Scientist: The target is a DUF1330 domain-containing protein from Pseudomonadota: MKTLLTFVLAGILNSSITAYALDVTETKGLAYYISEFEVTDTEGIKPYSAQVTASFQPYGGRYMVRGGKITSLEGKQDKRMVIIAFDSLEQAKAWYYSERYQSLIPIRQKSATATVYFVEGVSLPLNTQNSH

The starting binder is a nanobody: QVQLVETGGGLVQAGGSLRLSCATSGFTGGKYAMGWYRQAPGKERELVASIFSDGKILYADSVKGRFTISRDNAKNTISLEMNSLKPDDTAVYYCNIEDLDNPGKHNWGQGTQVTVSS

Folding the sequences together gives this model.
Amino acid sequence: MKTLLTFVLAGILNSSITAYALDVTETKGLAYYISEFEVTDTEGIKPYSAQVTASFQPYGGRYMVRGGKITSLEGKQDKRMVIIAFDSLEQAKAWYYSERYQSLIPIRQKSATATVYFVEGVSLPLNTQNSH
Amino acid sequence: QVQLVETGGGLVQAGGSLRLSCATSGFTGGKYAMGWYRQAPGKERELVASIFSDGKILYADSVKGRFTISRDNAKNTISLEMNSLKPDDTAVYYCNIEDLDNPGKHNWGQGTQVTVSS
């Protein structure tokens, strides 16, 4: 990201104080929908799988993991995982409780077992030059 | 009690413009999504545009660049400017507020019909 510090030569010495002193920005962390799941009916899950992407995309959701292979390092892991990122927890909630996604939940629950939850990511400072 | 009243719907020629307005009252939550949904006959109600309490705005892909959502806190209104209207924009448009501290609790207006003729 570029520094937004801009000096405007307006002929007045005070012209650079406000926007320029606050050109530091900080990006709030993402929110993640996590599903640890096991499919119990491979045919029954298909209508859910066909529709779920369209349900979260209007809310800014995007897959980070969609059932990718897990390499275990410590502990037993025998489930699959979905991770969907959102720009904020509020957007993730708006998706999860939307009429469209809520209508898909029974299809998923009949054909899979899952533990689902949100996790908030860390904040990523883009420029933290202003100490305070 | 939250109340939402839409105005501004009507019949318009393709390529035309409309401005929808939603008068809001009774909502006091700190985290929210406020916006517009639409429902065409035989289809599911879909998100059109939303403003979140943190200021972030979302648009459905089908309306990006043509529609603009705004909120006036002093007047307690949510507005949707609709430009370059297409027949596919024909639907009942609903104002909505969701309290994101109590998710799943949607507050809906009664809807206003928008009809775009070719």

Where do they meet?

Colleague: Mainly along the target's helical stretch from Glu90 to Arg100, and at loop residues including Pro58 and Tyr59. The nanobody, numbered sequentially, uses its three CDR loops and some framework: its Tyr37 hydrogen-bonds to target Tyr59, its Leu47 lies against Pro58 and Tyr59, and its Arg45 pairs with Glu99. Every structure and binding outcome here is computed, not measured.

Scientist: What does E98W do in CDR3?

Colleague: Binder Glu98 only grazes target Lys93, Ala94 and Tyr97. The mutation is predicted to be damaging. No reliable pose emerges, perhaps because tryptophan is too bulky, so the starting sequence remains the working design.

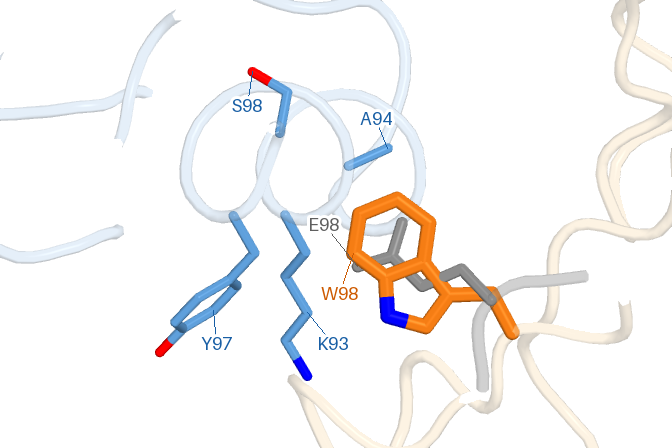
E98W near target Lys93, Ala94 and Tyr97, with the old side chain gray, the new one orange and target residues blue. Here and below, any dashes link polar atoms that lie close in one sampled model; the text goes by what most predictions agree on, which may be fewer bonds.

Scientist: And F52G in CDR2?

Colleague: The binder's Phe52 rests on target Glu90, Gln91 and Ala94. Replacing it is predicted to be severely damaging. The mutant has no dependable placement, probably because glycine leaves nothing to cover that face of the helix.

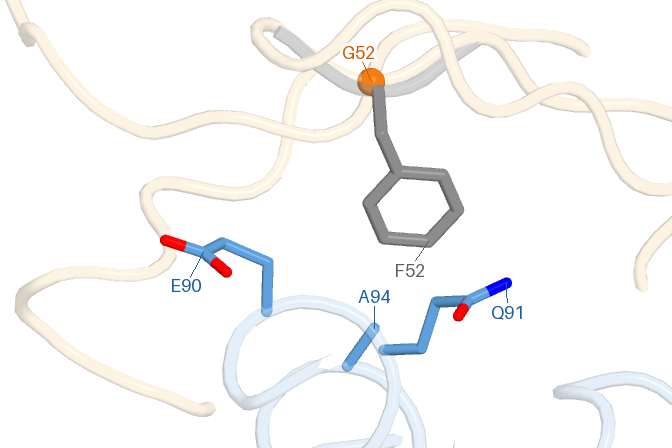
F52G, laid onto the earlier pose, with target Glu90, Gln91 and Ala94.

Scientist: What about L100D in CDR3?

Colleague: Binder Leu100 packs against target Glu90 and Ala94, and makes a backbone hydrogen bond to Lys93. Aspartate is predicted to be very damaging, leaving the pose uncertain. It plausibly sacrifices nonpolar packing while bringing a negative charge toward Glu90.

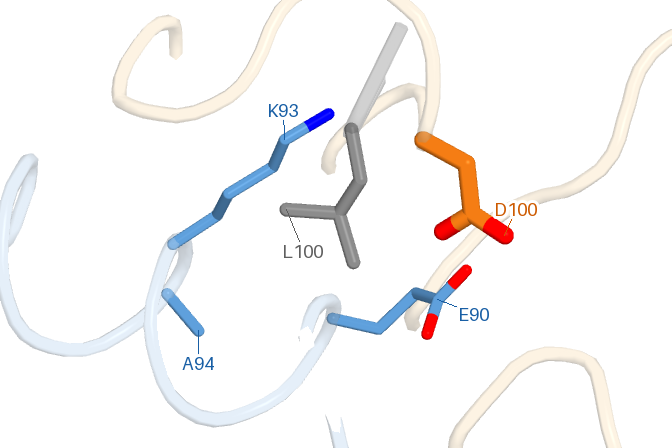
L100D, laid onto the earlier pose, with target Glu90, Lys93 and Ala94.

Scientist: How do K56Y and P103A fare together?

Colleague: In CDR2, Lys56 forms a salt bridge with target Asp87 and leans on Gln91; in CDR3, Pro103 sits against target Tyr97. The pair is predicted to be severely damaging. With no trustworthy pose and simultaneous changes, neither mutation can be singled out.

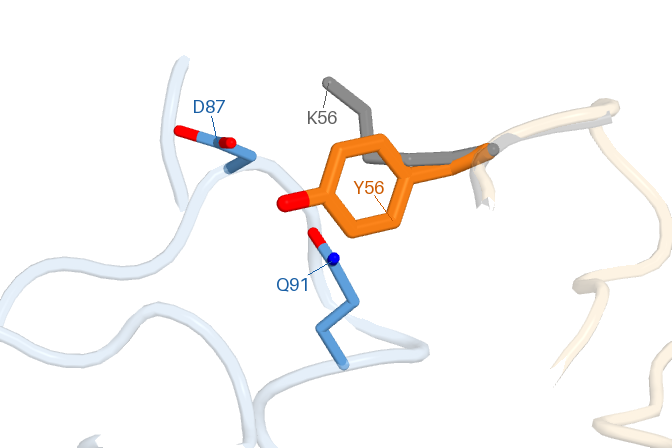
K56Y, laid onto the earlier pose, with target Asp87 and Gln91.

Scientist: What happens with L58Y in CDR2?

Colleague: Binder Leu58 touches both Tyr59 in the target's loop and Gln91 in its helix. Tyrosine is predicted to be highly damaging, and the binder finds no convincing position. A rigid ring may not fit the space that leucine fills.

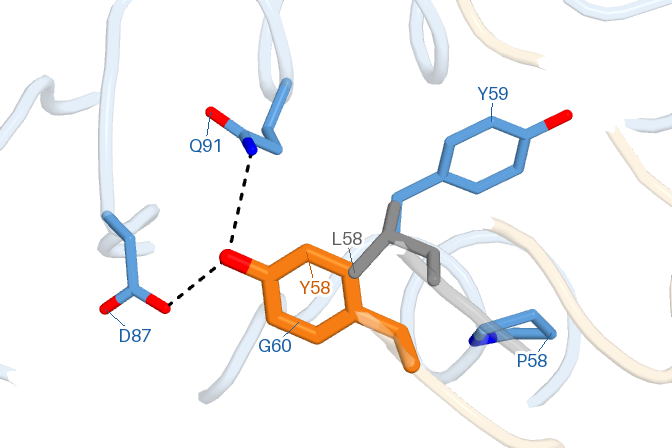
L58Y beside target Pro58, Tyr59 and Gln91.

Scientist: And K31R in CDR1?

Colleague: Binder Lys31 lies against target Glu90 and forms a salt bridge with it. Arginine is predicted to be damaging, with no well-defined pose. The positive charge is preserved, so its broader tip might be responsible, though no contacts confirm that.

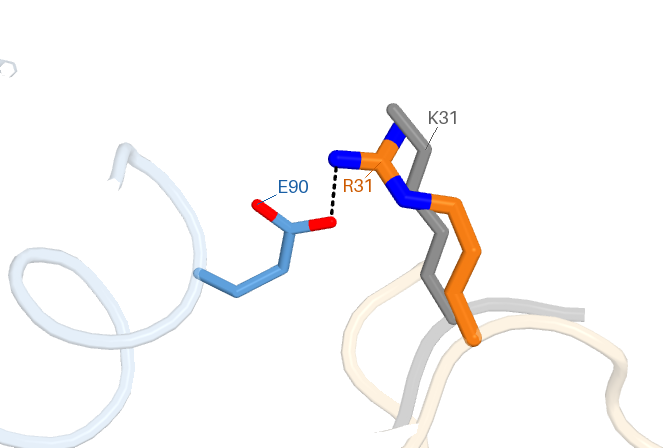
K31R beside target Glu90.

Scientist: How about L100I?

Colleague: This again replaces the binder leucine on target Glu90, Lys93 and Ala94. It is predicted to be severely damaging, and the pose is unresolved. Isoleucine is as large and as nonpolar as leucine but branches nearer the backbone, which suggests that shape matters here.

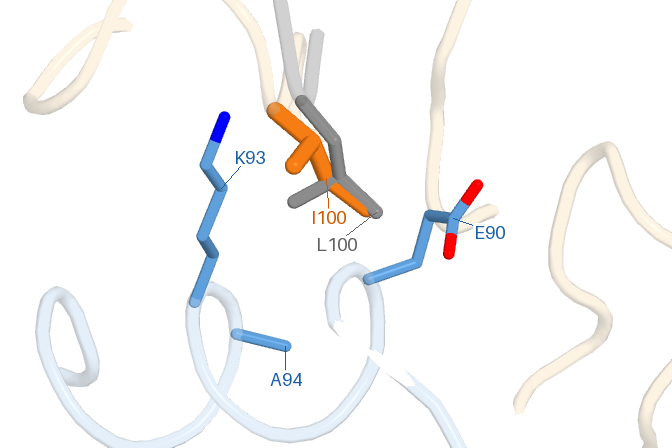
L100I with target Glu90, Lys93 and Ala94.

Scientist: What comes of G29S with D54N?

Colleague: Gly29 in CDR1 has no lasting target contact, while Asp54 in CDR2 sits close to the similarly charged target Glu90. Together the mutations are predicted to be advantageous, and both enter the working design. Ser29 still makes no steady contact, Asn54 brushes target Ser88, and framework Trp108 now packs against target Glu99. Relief of charge repulsion is a likely reason, but neither mutation is tested alone.

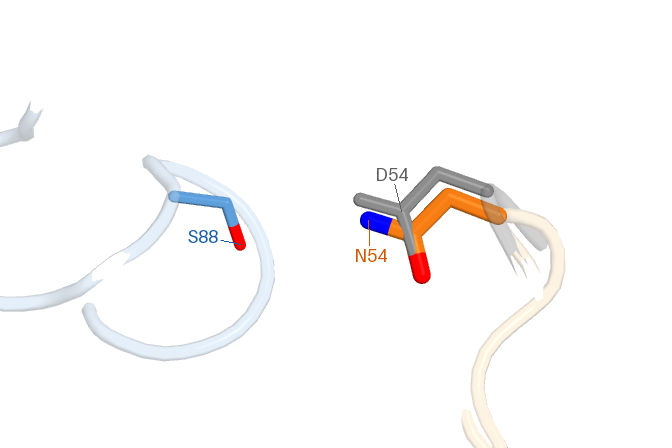
D54N beside target Ser88.

Scientist: On that background, what about K56R with P103V?

Colleague: Binder Lys56 still engages target Asp87 and Gln91, and Pro103 meets target Tyr97. This combination is predicted to be very damaging. Although arginine keeps the charge, no credible pose results, and either mutation could be responsible.

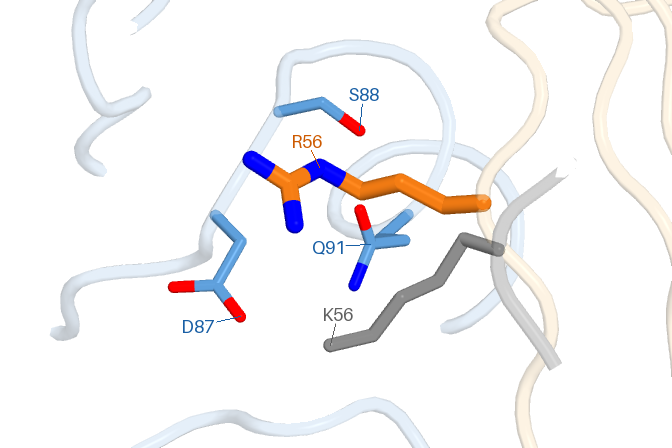
K56R with target Asp87, Ser88 and Gln91.

Scientist: And E98L?

Colleague: Binder Glu98 now just skims target Ala94 and Tyr97. Leucine is predicted to be advantageous and joins the working design. It packs against Ala94, while binder Lys31 stops packing on Glu90. A nonpolar side chain of moderate size probably suits this patch better than a charged glutamate or a bulky tryptophan.

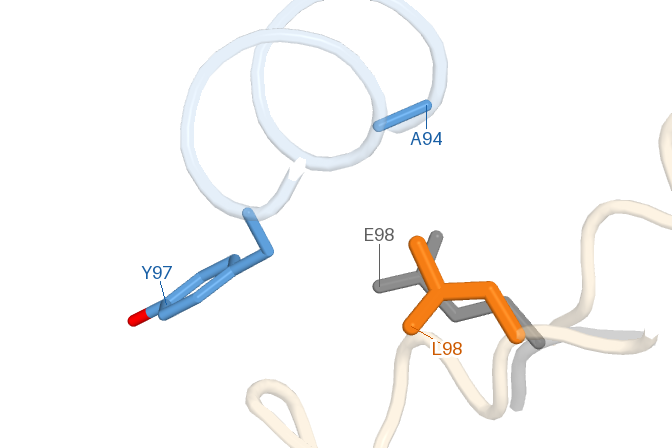
E98L with target Ala94 and Tyr97.

Scientist: What does L100H do?

Colleague: In the working design, Leu100 packs against target Glu90, Lys93 and Ala94. Histidine is predicted to be severely damaging. The binder shifts, leaving His100 in faint contact with target Tyr97. Binder Ser53 gains a backbone hydrogen bond to Glu90, but binder Tyr37, Arg45 and Lys56 lose their hold on target Tyr59, Glu99 and Gln91, respectively. The polar ring seems unable to take leucine's seat.

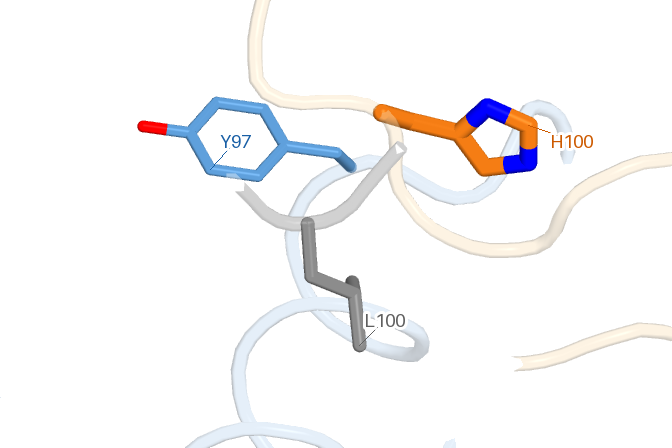
L100H near target Tyr97, with the old binder laid onto the new pose.

Scientist: And L100E?

Colleague: It replaces the same leucine on that helix face, and is predicted to be highly damaging. Glu100 only grazes target Lys93. Binder Ala33 and Ser53 gain backbone hydrogen bonds to Glu90, on which Ala33 also packs, but binder Tyr37 loses its bond to Tyr59. As with aspartate, an acid appears a poor substitute for nonpolar packing.

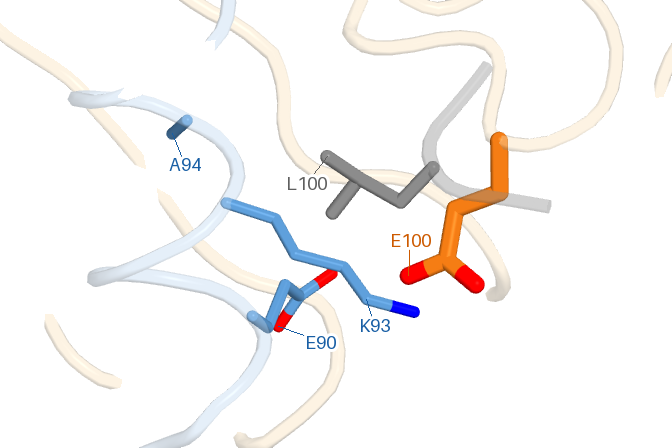
L100E with target Glu90, Lys93 and Ala94.

Scientist: How does L98V with P103K compare?

Colleague: Binder Leu98 rests on target Ala94, and Pro103 on target Tyr97. The pair is predicted to be tolerated, with no clear gain, so the working design stands. Val98 has no steady contact, Lys103 packs on Tyr97, and binder Lys31 returns to Glu90. Unless the changes offset each other, leucine's earlier benefit may owe more to removing glutamate than to touching Ala94.

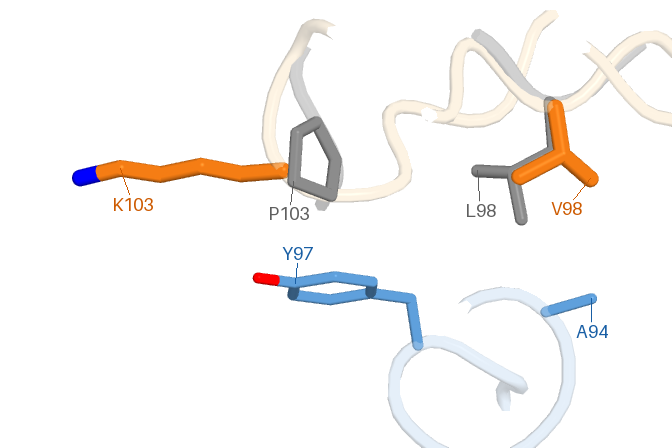
P103K and L98V with target Ala94 and Tyr97.

Scientist: What about L100W?

Colleague: The outgoing leucine covers target Glu90, Lys93 and Ala94. Tryptophan is predicted to be severely damaging. It reaches Glu90 and Lys93 but misses Ala94. Binder Ser53 gains a backbone bond to Glu90, while binder Tyr37 and Lys56 lose their contacts with Tyr59 and Gln91. The large ring may disturb how the rest of the binder sits.

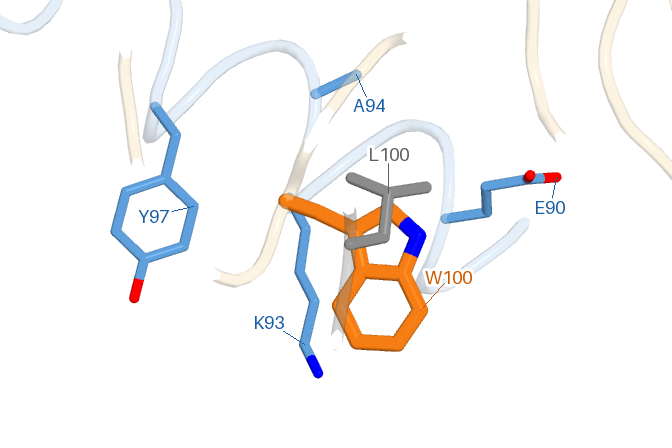
L100W with target Glu90, Lys93, Ala94 and Tyr97.

Scientist: And P103L alone?

Colleague: Binder Pro103 lies against target Tyr97. Leucine is predicted to be tolerated, making no real difference, and is not kept. It only brushes Tyr97, so close packing there seems dispensable.

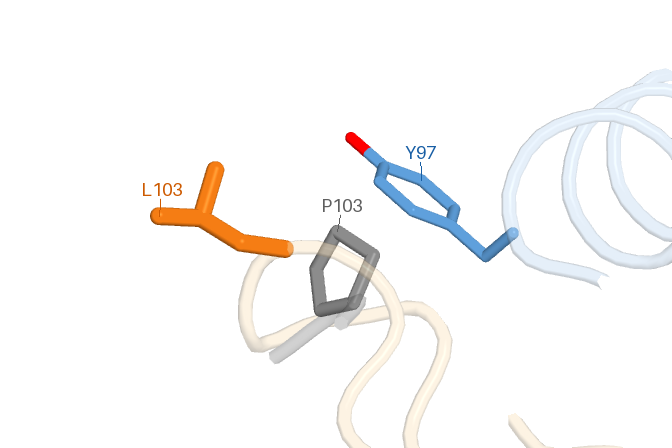
P103L beside target Tyr97.

Scientist: What happens with F52P and K56L?

Colleague: Binder Phe52 covers target Glu90, Gln91 and Ala94, and Lys56 contacts target Asp87 and Gln91. The double mutant is predicted to be very damaging and has no reliable pose. Losing the aromatic ring could suffice, given F52G, but the effects cannot be separated.

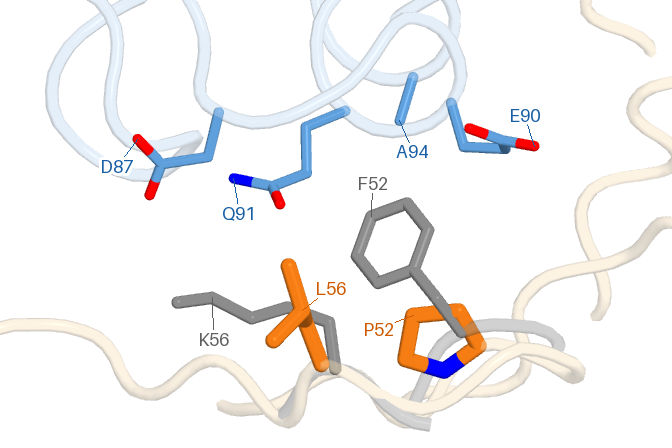
F52P and K56L, laid onto the earlier pose, with target Asp87, Glu90, Gln91 and Ala94.

Scientist: How about H106L in CDR3?

Colleague: Binder His106 hydrogen-bonds to the backbone of target Tyr97. Leucine is predicted to be tolerated, with no net change, so histidine stays. Leu106 makes no steady contact, and binder Tyr37 loses its bond to Tyr59. Meanwhile binder Lys31 and Leu98 gain packing on Glu90 and Tyr97, respectively, which may compensate.

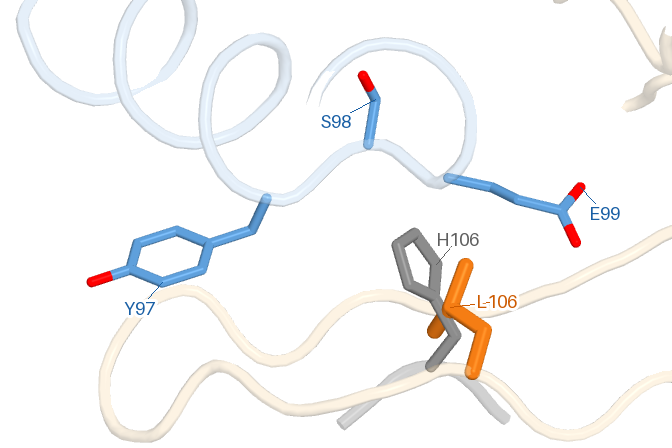
H106L near target Tyr97, Ser98 and Glu99.

Scientist: And K56N?

Colleague: Binder Lys56 has its salt bridge to target Asp87 and its packing on Gln91. Asparagine is predicted to be advantageous and enters the working design. The salt bridge goes, but Asn56 hydrogen-bonds to Gln91, and binder Ser53 gains a backbone bond to Glu90. The shorter amide may let CDR2 settle against the helix. That Ser53 bond also appears in poor mutants at position 100, so it is no guarantee alone.

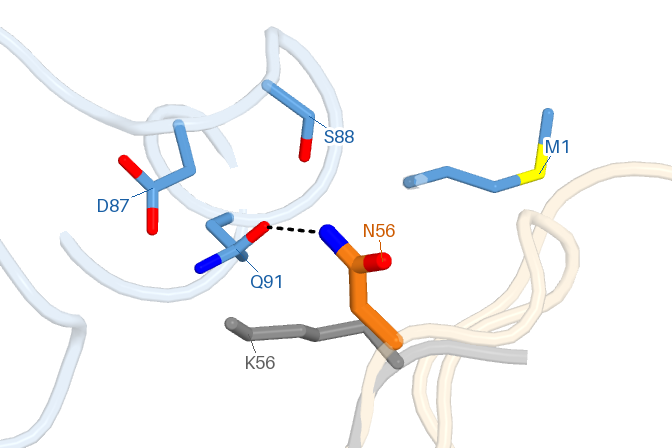
K56N with target Asp87, Ser88 and Gln91.

Scientist: Which design comes out best overall?

Colleague: The one carrying G29S, D54N, K56N and E98L. It is predicted to be far better than the start, with a confidently modelled interface: QVQLVETGGGLVQAGGSLRLSCATSGFTSGKYAMGWYRQAPGKERELVASIFSNGNILYADSVKGRFTISRDNAKNTISLEMNSLKPDDTAVYYCNILDLDNPGKHNWGQGTQVTVSS

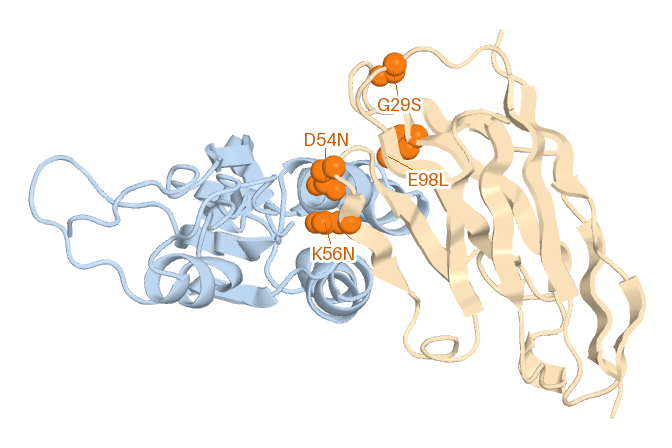
The final complex, with the target pale blue, the binder pale orange and side chains that differ from the start as orange spheres.

Scientist: So what does this target want from a binder?

Colleague: The predictions favor well-fitted nonpolar side chains against the helix: binder Phe52 over target Glu90, Gln91 and Ala94, Leu100 against Glu90 and Lys93, and Leu58 between Tyr59 and Gln91. Position 98, beside Ala94, suits a moderate nonpolar residue.

Around that core, they favor neutral polar groups in CDR2. In the final model, binder Ser53 hydrogen-bonds to target Glu90, Asn54 to Ser88 and Glu90, and Asn56 to Gln91. Framework Tyr37 and Leu47 meet the target's loop at Tyr59, and Arg45 and Trp108 meet Glu99, though none of these is tested by mutation. Binder positions 103 and 106 appear more forgiving.

The predictions argue against acids near target Glu90, bulky rings at binder positions 58 and 98, arginine at 31, and stripping the ring from 52. Above all, they favor keeping Leu100, where even isoleucine is predicted to be severely damaging.